# Nanobody substitutions at a strand and helix of fungal thioredoxin

This site on thioredoxin from Kickxellomycotina posed a mixed chemical problem. A largely hydrophobic strand offered backbone hydrogen bonds, a neighbouring helix added nonpolar surface, and charged residues bordered both. A binder had to cover the greasy centre while accommodating the polar rim.

Target sequence: MRFSQRRLYSSKGGQVLEATEANFEKDVLESPVPTVVDFYADWCGPCKMLGPIIEKAVKKDARVNLAKVNVDENLTLASDYKITSLPTVVGFRNGEPVAAFVGMRPPAAVEEFIQSIATDTEK

Starting nanobody (VHH): QVQLVESGGGSVQAGGSLRLSCVASGDTSSILFLGWFRQAPGKEREGVAALLKIGSKTYYADSVKGRFTVSLDNAKNTVYLQMNSLKPEDTALYYCAAGTFSGVGLLNEAHYDYWGQGTQVTVSA

Predicted structure:
Amino acid sequence: MRFSQRRLYSSKGGQVLEATEANFEKDVLESPVPTVVDFYADWCGPCKMLGPIIEKAVKKDARVNLAKVNVDENLTLASDYKITSLPTVVGFRNGEPVAAFVGMRPPAAVEEFIQSIATDTEK
Amino acid sequence: QVQLVESGGGSVQAGGSLRLSCVASGDTSSILFLGWFRQAPGKEREGVAALLKIGSKTYYADSVKGRFTVSLDNAKNTVYLQMNSLKPEDTALYYCAAGTFSGVGLLNEAHYDYWGQGTQVTVSA
């Protein structure tokens, strides 16, 4: 993976990227835009159903980015965040995990999750 | 199904300390958040402290920050609330809670699906 245009990824929402141990710090933790991280695996049926739902919601809202992490290709990253069930979806803001869920969720719940991350409420 | 049982409540003089425990049992593998809430007589229940297992992040209400510490012992499925420098206004029924889905706001009780029955903390002047 290469870093493409900095304006497209770091300063704008609605972007979808594959995140790895090599780029996670720069593209997720250091991002000025909140990021939804989708931890998945190719063998995971529910992950295949959830991924398109998250992607659609991120592109619709466009106030956050989506970073997809294949856990089989990024074992250290998954271990560092204690990912033990798939799918696990984590919201990051200012380099910190602030929201999460495990398992398949309907589109309305995913949209609400993304809205909470985008609006910067800590209540 | 998750069951939560709190213990460690009691009476203490202002300035004292207590440690609350909450043992989680049942299908705990999907639990991502553990939180402590409290309700004083005549008041709304409020979030006190929470722990997000992912990244081991902790969150505190402003009124307890610096005095209370939430921690987790994964081997015992037990979450703790260490309460130091207790004040009369900390008097309340304290609840342990757990959840599998949360947007931002881990001190928001609406995000929690499982609740204990509570343990009383009373702080005398």
């Amino acid at each position: 993976m290469r870093f493409s245009q900095r304006r497209l990824y770091s300063s704008k929402g609605g972007q979808v990227l594959e995140a790895t141990e090599a780029n996670f710090e720069k593209d997720v933790l250091e991002s000025p835009v909140p990021t939804v991280v989708d931890f998945y695996a190719d063998w995971c049926g529910p992950c295949k159903m959830l991924g398109p739902i998250i992607e659609k919601a991120v592109k619709k809202d466009a106030r956050v980015n989506l970073a997809k992490v294949n856990v089989d290709e990024n074992l250290t990253l998954a271990s560092d965040y204690k990912i033990t069930s798939l799918p696990t979806v984590v919201g990051f803001r200012n380099g910190e995990p602030v929201a999460a869920f495990v398992g398949m969720r309907p589109p309305a719940a995913v949209e609400e999750f993304i809205q909470s991350i985008a609006t910067d409420t800590e209540k | 199904q998750v069951q939560l049982v709190e213990s460690g409540g009691g009476s203490v003089q202002a300035g004292g300390s207590l440690r609350l425990s909450c043992v989680a049992s049942g299908d705990t593998s999907s639990i991502l958040f553990l939180g402590w809430f409290r309700q004083a007589p005549g008041k709304e229940r409020e979030g006190v402290a929470a722990l997000l297992k992912i990244g081991s992040k902790t969150y505190y209400a402003d009124s307890v920050k610096g005095r209370f510490t939430v921690s987790l012992d994964n081997a015992k499925n037990t979450v703790y609330l260490q309460m130091n420098s207790l004040k009369p206004e900390d008097t309340a029924l304290y609840y342990c809670a757990a959840g599998t889905f949360s947007g931002v706001g881990l001190l928001n009780e609406a995000h929690y699906d499982y609740w204990g029955q509570g343990t009383q903390v009373t702080v005398s002047a």

All structures and binding effects were predicted computationally, with no experimental measurements. Residues are numbered sequentially along each chain, not by an antibody scheme. A script chose each substitution and applied it to the template, the best design so far.

At the start, binder CDR1 lay against target A100 to V102, CDR2 reached Y81, K82, V90, E96 and P97, and CDR3 spanned the strand and helix. Both chains have an F101, and these touched each other.

## Round 1: S102Y

Here S102Y in CDR3 lowered predicted binding. Binder S102 had made a backbone-to-backbone hydrogen bond with target A100. The tyrosine variant could not be placed reliably on the target, so its contacts were unknown. A bulky ring may have disturbed the serine's close fit against the strand.

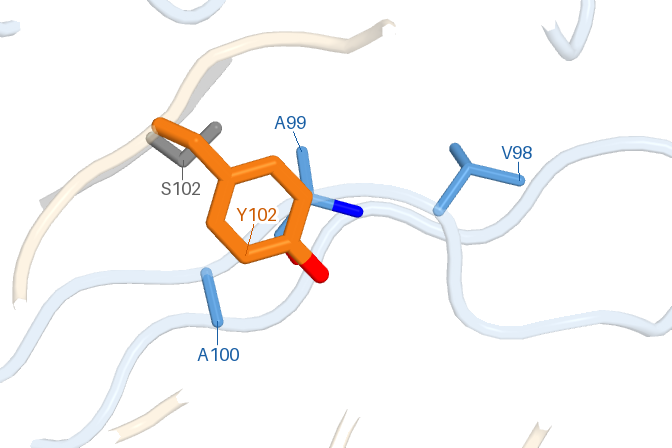
S102Y near target V98, A99 and A100, with the old side chain gray, the new one orange and target residues blue. In every panel, a dashed line is a polar contact in that particular model; the text goes by what most predictions agree on, which may be fewer bonds.

## Round 2: F101T

The CDR3 substitution F101T weakened computed binding. The phenylalanine had rested against target F101, R105, A109 and F113. Threonine kept only a hydrogen bond to target R105, while binder S102 gained one to the backbone of target A100. These polar contacts apparently could not replace a ring covering a largely nonpolar patch.

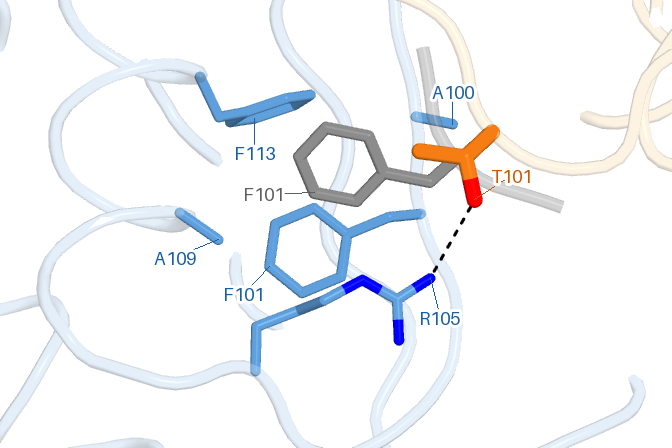
F101T with target A100, F101, R105, A109 and F113.

## Round 3: G103L

Versus the template, the G103L variant was predicted to bind about equally well. This CDR3 glycine had only grazed target V98, A99, F113 and S116, whereas leucine lay against E112, F113 and S116 on the helix. The added contact brought no evident benefit, and glycine stayed.

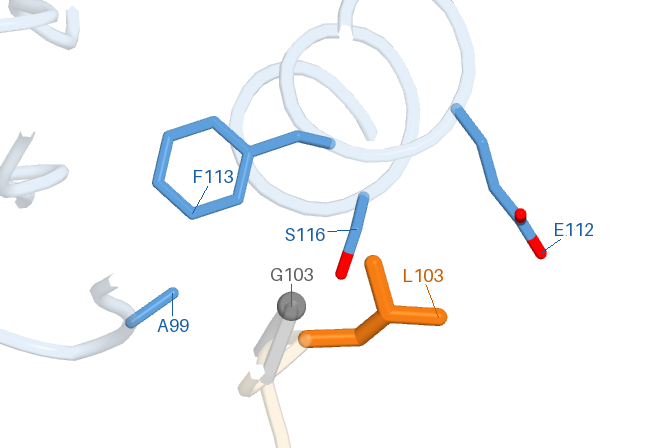
G103L with target A99, E112, F113 and S116.

## Round 4: G105R

With G105R in CDR3, the binder was expected to bind better. Glycine had made only faint contact with target V98 and E122, while arginine leaned on D120. Elsewhere, binder K57 gained a salt bridge to target E122, I54 reached P97, and S29 formed a backbone hydrogen bond with S85. Binder Y59 lost its bond to the target P97 backbone.

A long side chain may have helped seat the loop against the target's acidic tail, although the scattered changes left the cause uncertain. G105R entered the template.

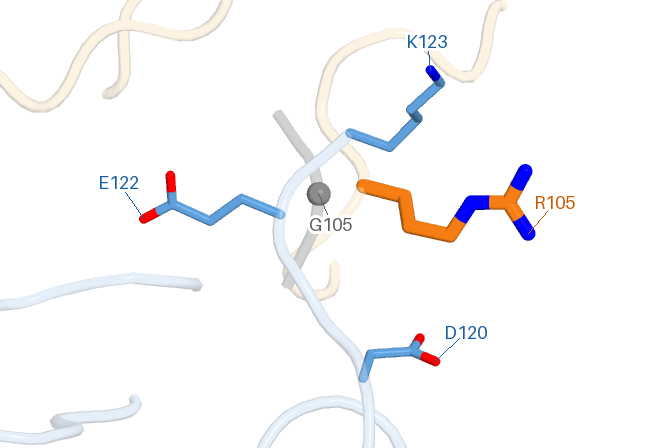
G105R with target D120, E122 and K123.

## Round 5: G55R

In the model, G55R made the binder less sticky toward the target. The CDR2 glycine had merely brushed target P97. Arginine contacted P97 and Y81 and hydrogen-bonded to Y81, but binder K57 lost its salt bridge to target E122. That loss, or the removal of glycine's backbone freedom, may have outweighed the new contacts.

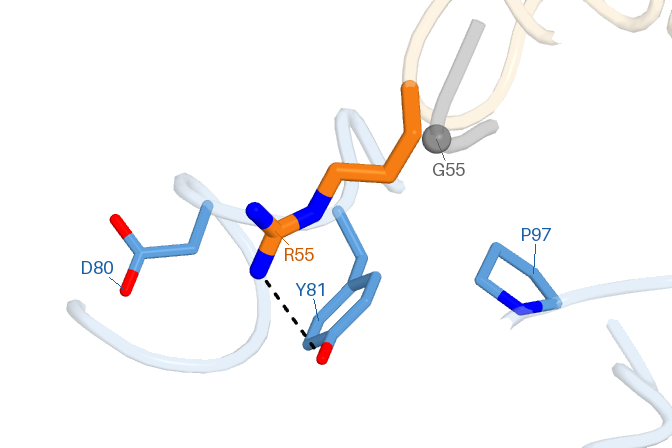
G55R with target D80, Y81 and P97.

## Round 6: V104I

Here V104I in CDR3 kept predicted binding roughly steady. Valine had touched target V98, I117 and D120. Isoleucine retained V98 and D120, exchanged I117 for T121 and E122, and formed a backbone hydrogen bond with E122.

Binder R105 also engaged target E122 and binder S102 gained a bond to the A100 backbone, while binder K57 and Y59 lost E122. The gains and losses seemed to cancel, and valine remained.

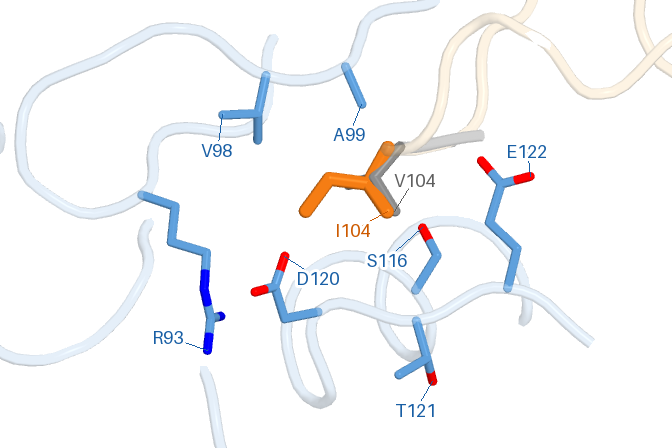
V104I with target V98, S116, D120, T121 and E122.

## Round 7: S56D

The CDR2 substitution S56D strengthened computed binding. Serine had hydrogen-bonded to target K82 in the starting design but had no stable contact in the current template. Aspartate formed a salt bridge with that lysine. Pairing opposite charges at the rim was the likely source of the gain, and S56D was carried forward.

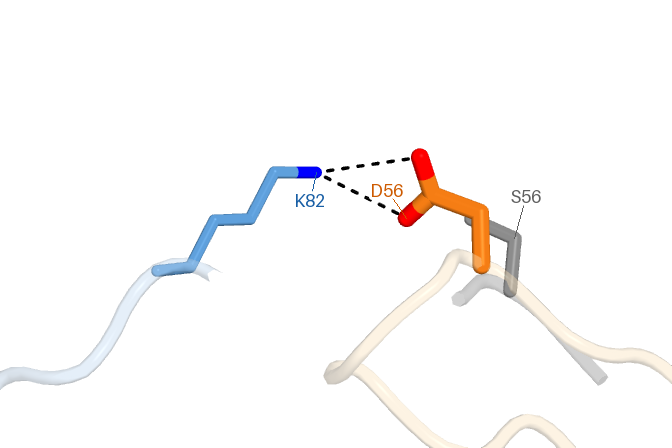
S56D with target K82.

## Round 8: V104D

Against the template, the V104D variant was predicted to be a far weaker binder. Valine had contacted target V98, I117, D120 and E122, with a backbone hydrogen bond to S116. Aspartate kept only V98 and formed a salt bridge with target R93. Binder Y59 traded target E122 for a bond to the P97 backbone, and S29 lost its bond to T84.

The salt bridge probably could not repay the cost of placing a carboxylate among hydrophobic and acidic neighbours.

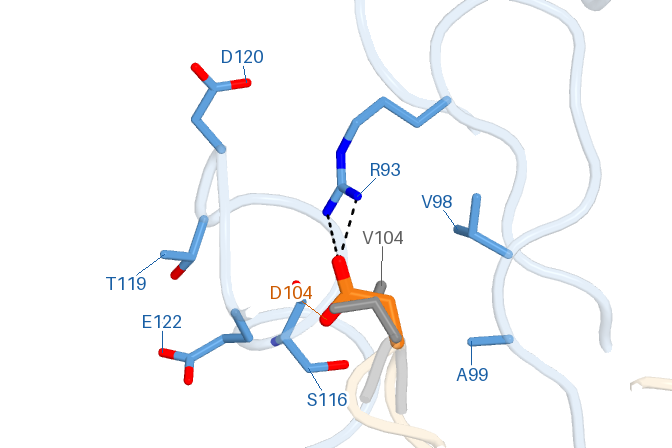
V104D with target R93, V98, S116, D120 and E122.

## Round 9: L52F

Once L52F was made in CDR2, the binder was expected to bind better. Leucine had touched only target V98, whereas phenylalanine lay along P97, V98, A99 and A100. Binder S30 also gained contact with target V102, K57 with E96, and G103 with E122 through a backbone hydrogen bond, while Y59 lost E122.

The broad ring seemed well suited to this stretch of small nonpolar side chains. L52F joined the template.

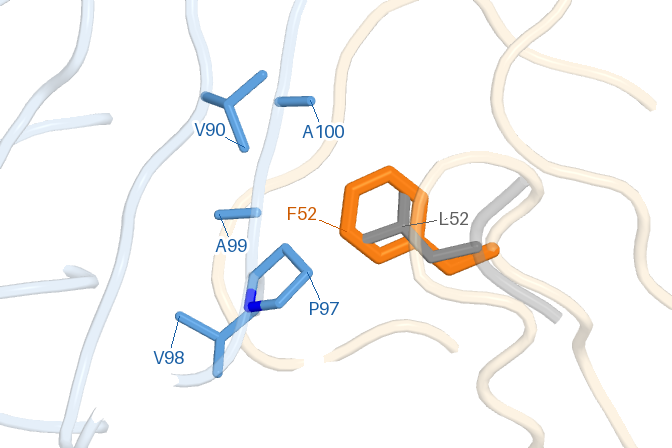
L52F with target V90, P97, V98, A99 and A100.

## Round 10: R105W

In the model, R105W left the binder about as sticky as before. The CDR3 arginine had lain against target E122 and made a backbone hydrogen bond with it. Tryptophan kept the packing without the bond. This suggested that a large side chain mattered more here than positive charge. Arginine was retained.

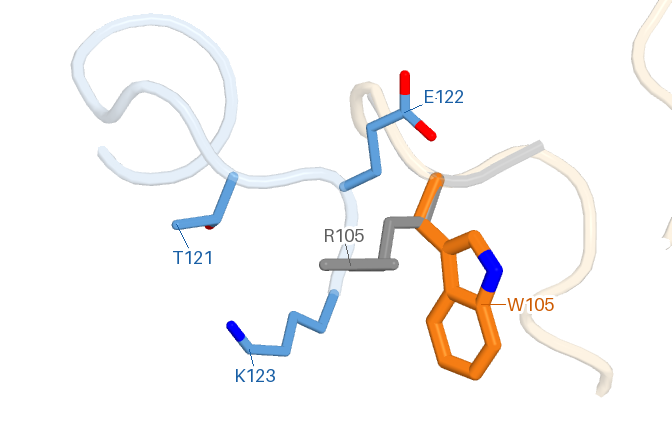
R105W with target T121, E122 and K123.

## Round 11: S102A

Here S102A sharply lowered predicted binding. Alanine preserved the backbone pairing with target A100, yet backbone hydrogen bonds vanished between binder S29 and target S85, binder G103 and target E122, and binder V104 and target S116.

The local contact did not explain so large a drop. The serine hydroxyl may have supported the shape of CDR3, which would also fit the tyrosine result.

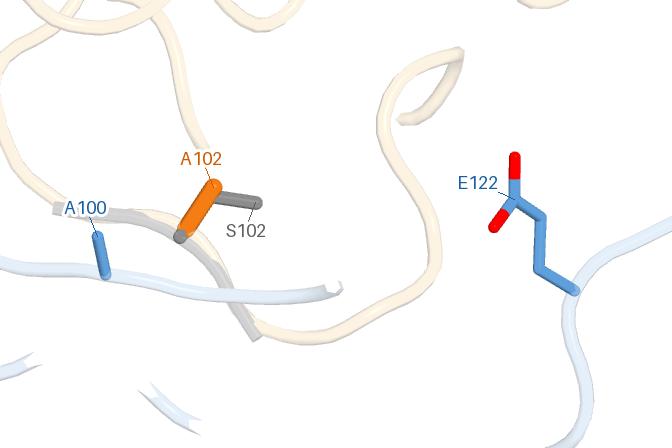
S102A with target A100 and E122.

## Round 12: F101I

The substitution F101I greatly weakened computed binding. Isoleucine still touched target F101 but gave up R105, A109 and F113. Binder S29, S30 and I54 also lost contacts with target T84, V102 and P97, respectively, though binder V104 gained E122. Hydrophobicity alone appeared insufficient, as the branched chain did not span the patch that the ring had covered.

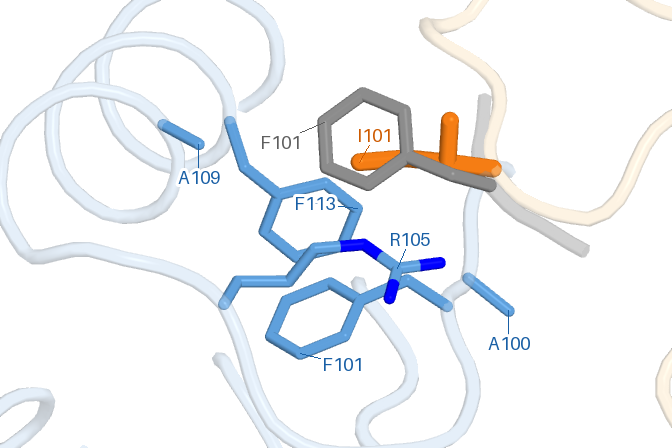
F101I with target A100, F101, R105, A109 and F113.

## Round 13: V104L

Compared with the template, the V104L variant was predicted to be the weaker binder. Leucine kept valine's contacts with target V98, S116, I117 and D120, but lost T121 and the backbone hydrogen bonds to S116 and E122. Binder S29 also lost its bond to target S85.

Since isoleucine had been tolerated, the position seemed to prefer a nonpolar side chain branched at the beta carbon, perhaps because it held the backbone in a suitable shape.

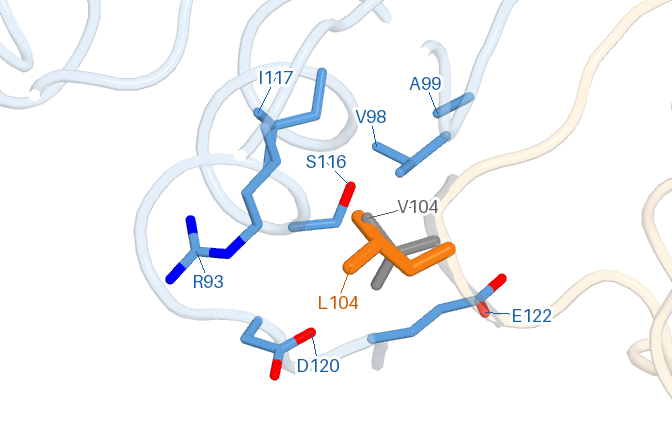
V104L with target V98, S116, I117, D120 and E122.

## Round 14: F33L

With F33L in CDR1, the binder was expected to bind about as well as before. Phenylalanine had touched target A100, while leucine made no lasting contact. Binder V104 exchanged target V98 for E122, and the bonds from binder S29 to target S85 and binder G103 to target E122 disappeared.

This ring apparently contributed little, and the loss of those bonds was not by itself enough to lower the prediction. The template kept F33.

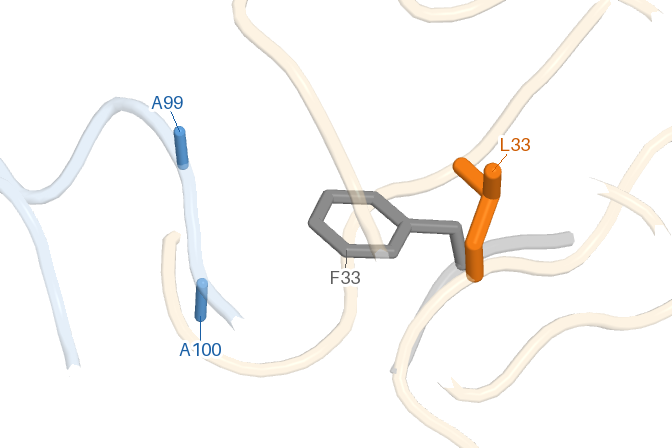
F33L with target A99 and A100.

## Round 15: F101L

In the model, F101L made the binder much less sticky. Like isoleucine, leucine retained target F101 but lost R105, A109 and F113, and binder K57 no longer lay against target E96. Every replacement tried here had given up the helix contacts, suggesting that the ring's size and flat shape were needed to bridge strand and helix.

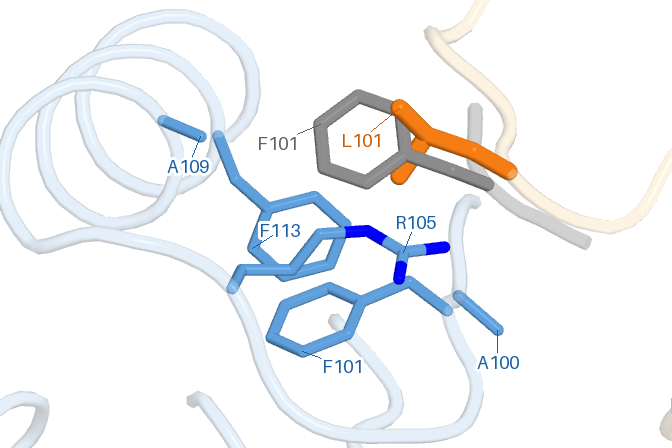
F101L with target A100, F101, R105, A109 and F113.

## The final design

The best design overall came from round 9 and carried G105R, S56D and L52F. It was predicted to bind far better than the starting nanobody, with a confidently modelled interface.

Final sequence: QVQLVESGGGSVQAGGSLRLSCVASGDTSSILFLGWFRQAPGKEREGVAALFKIGDKTYYADSVKGRFTVSLDNAKNTVYLQMNSLKPEDTALYYCAAGTFSGVRLLNEAHYDYWGQGTQVTVSA

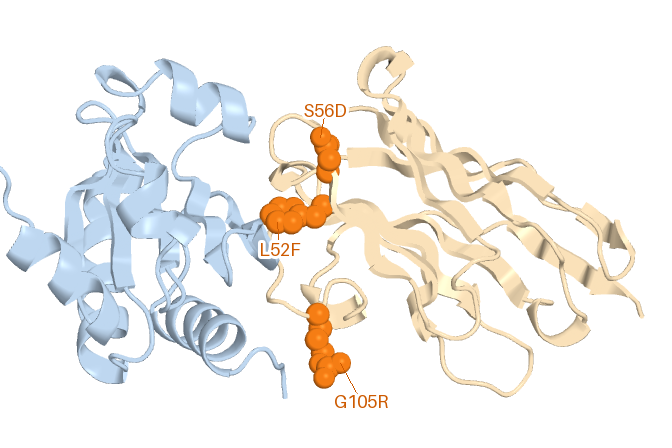
The final complex, with the target pale blue, the binder pale orange and the side chains that differ from the start as orange spheres.

## What this target wants from a binder

The predictions favored aromatic coverage of the nonpolar centre, with binder F101 against target F101, R105, A109 and F113, and binder F52 along target P97 to A100. Between strand and helix, they favored serine at binder 102, paired with the target A100 backbone, and valine or isoleucine at 104, beside target V98. Binder L32 and I54 supplied further nonpolar contact, but their importance was untested.

At the rim, the predictions favored aspartate at binder 56, opposite target K82, and a large residue at binder 105 beside the acidic tail, where arginine and tryptophan fared alike. Binder 33 and 103 accepted leucine without benefit.

They disfavored smaller, nonaromatic residues at binder 101, alanine or tyrosine at 102, aspartate or leucine at 104, and arginine at 55. A new hydrogen bond or salt bridge did not improve predicted binding when it came at the expense of the central packing.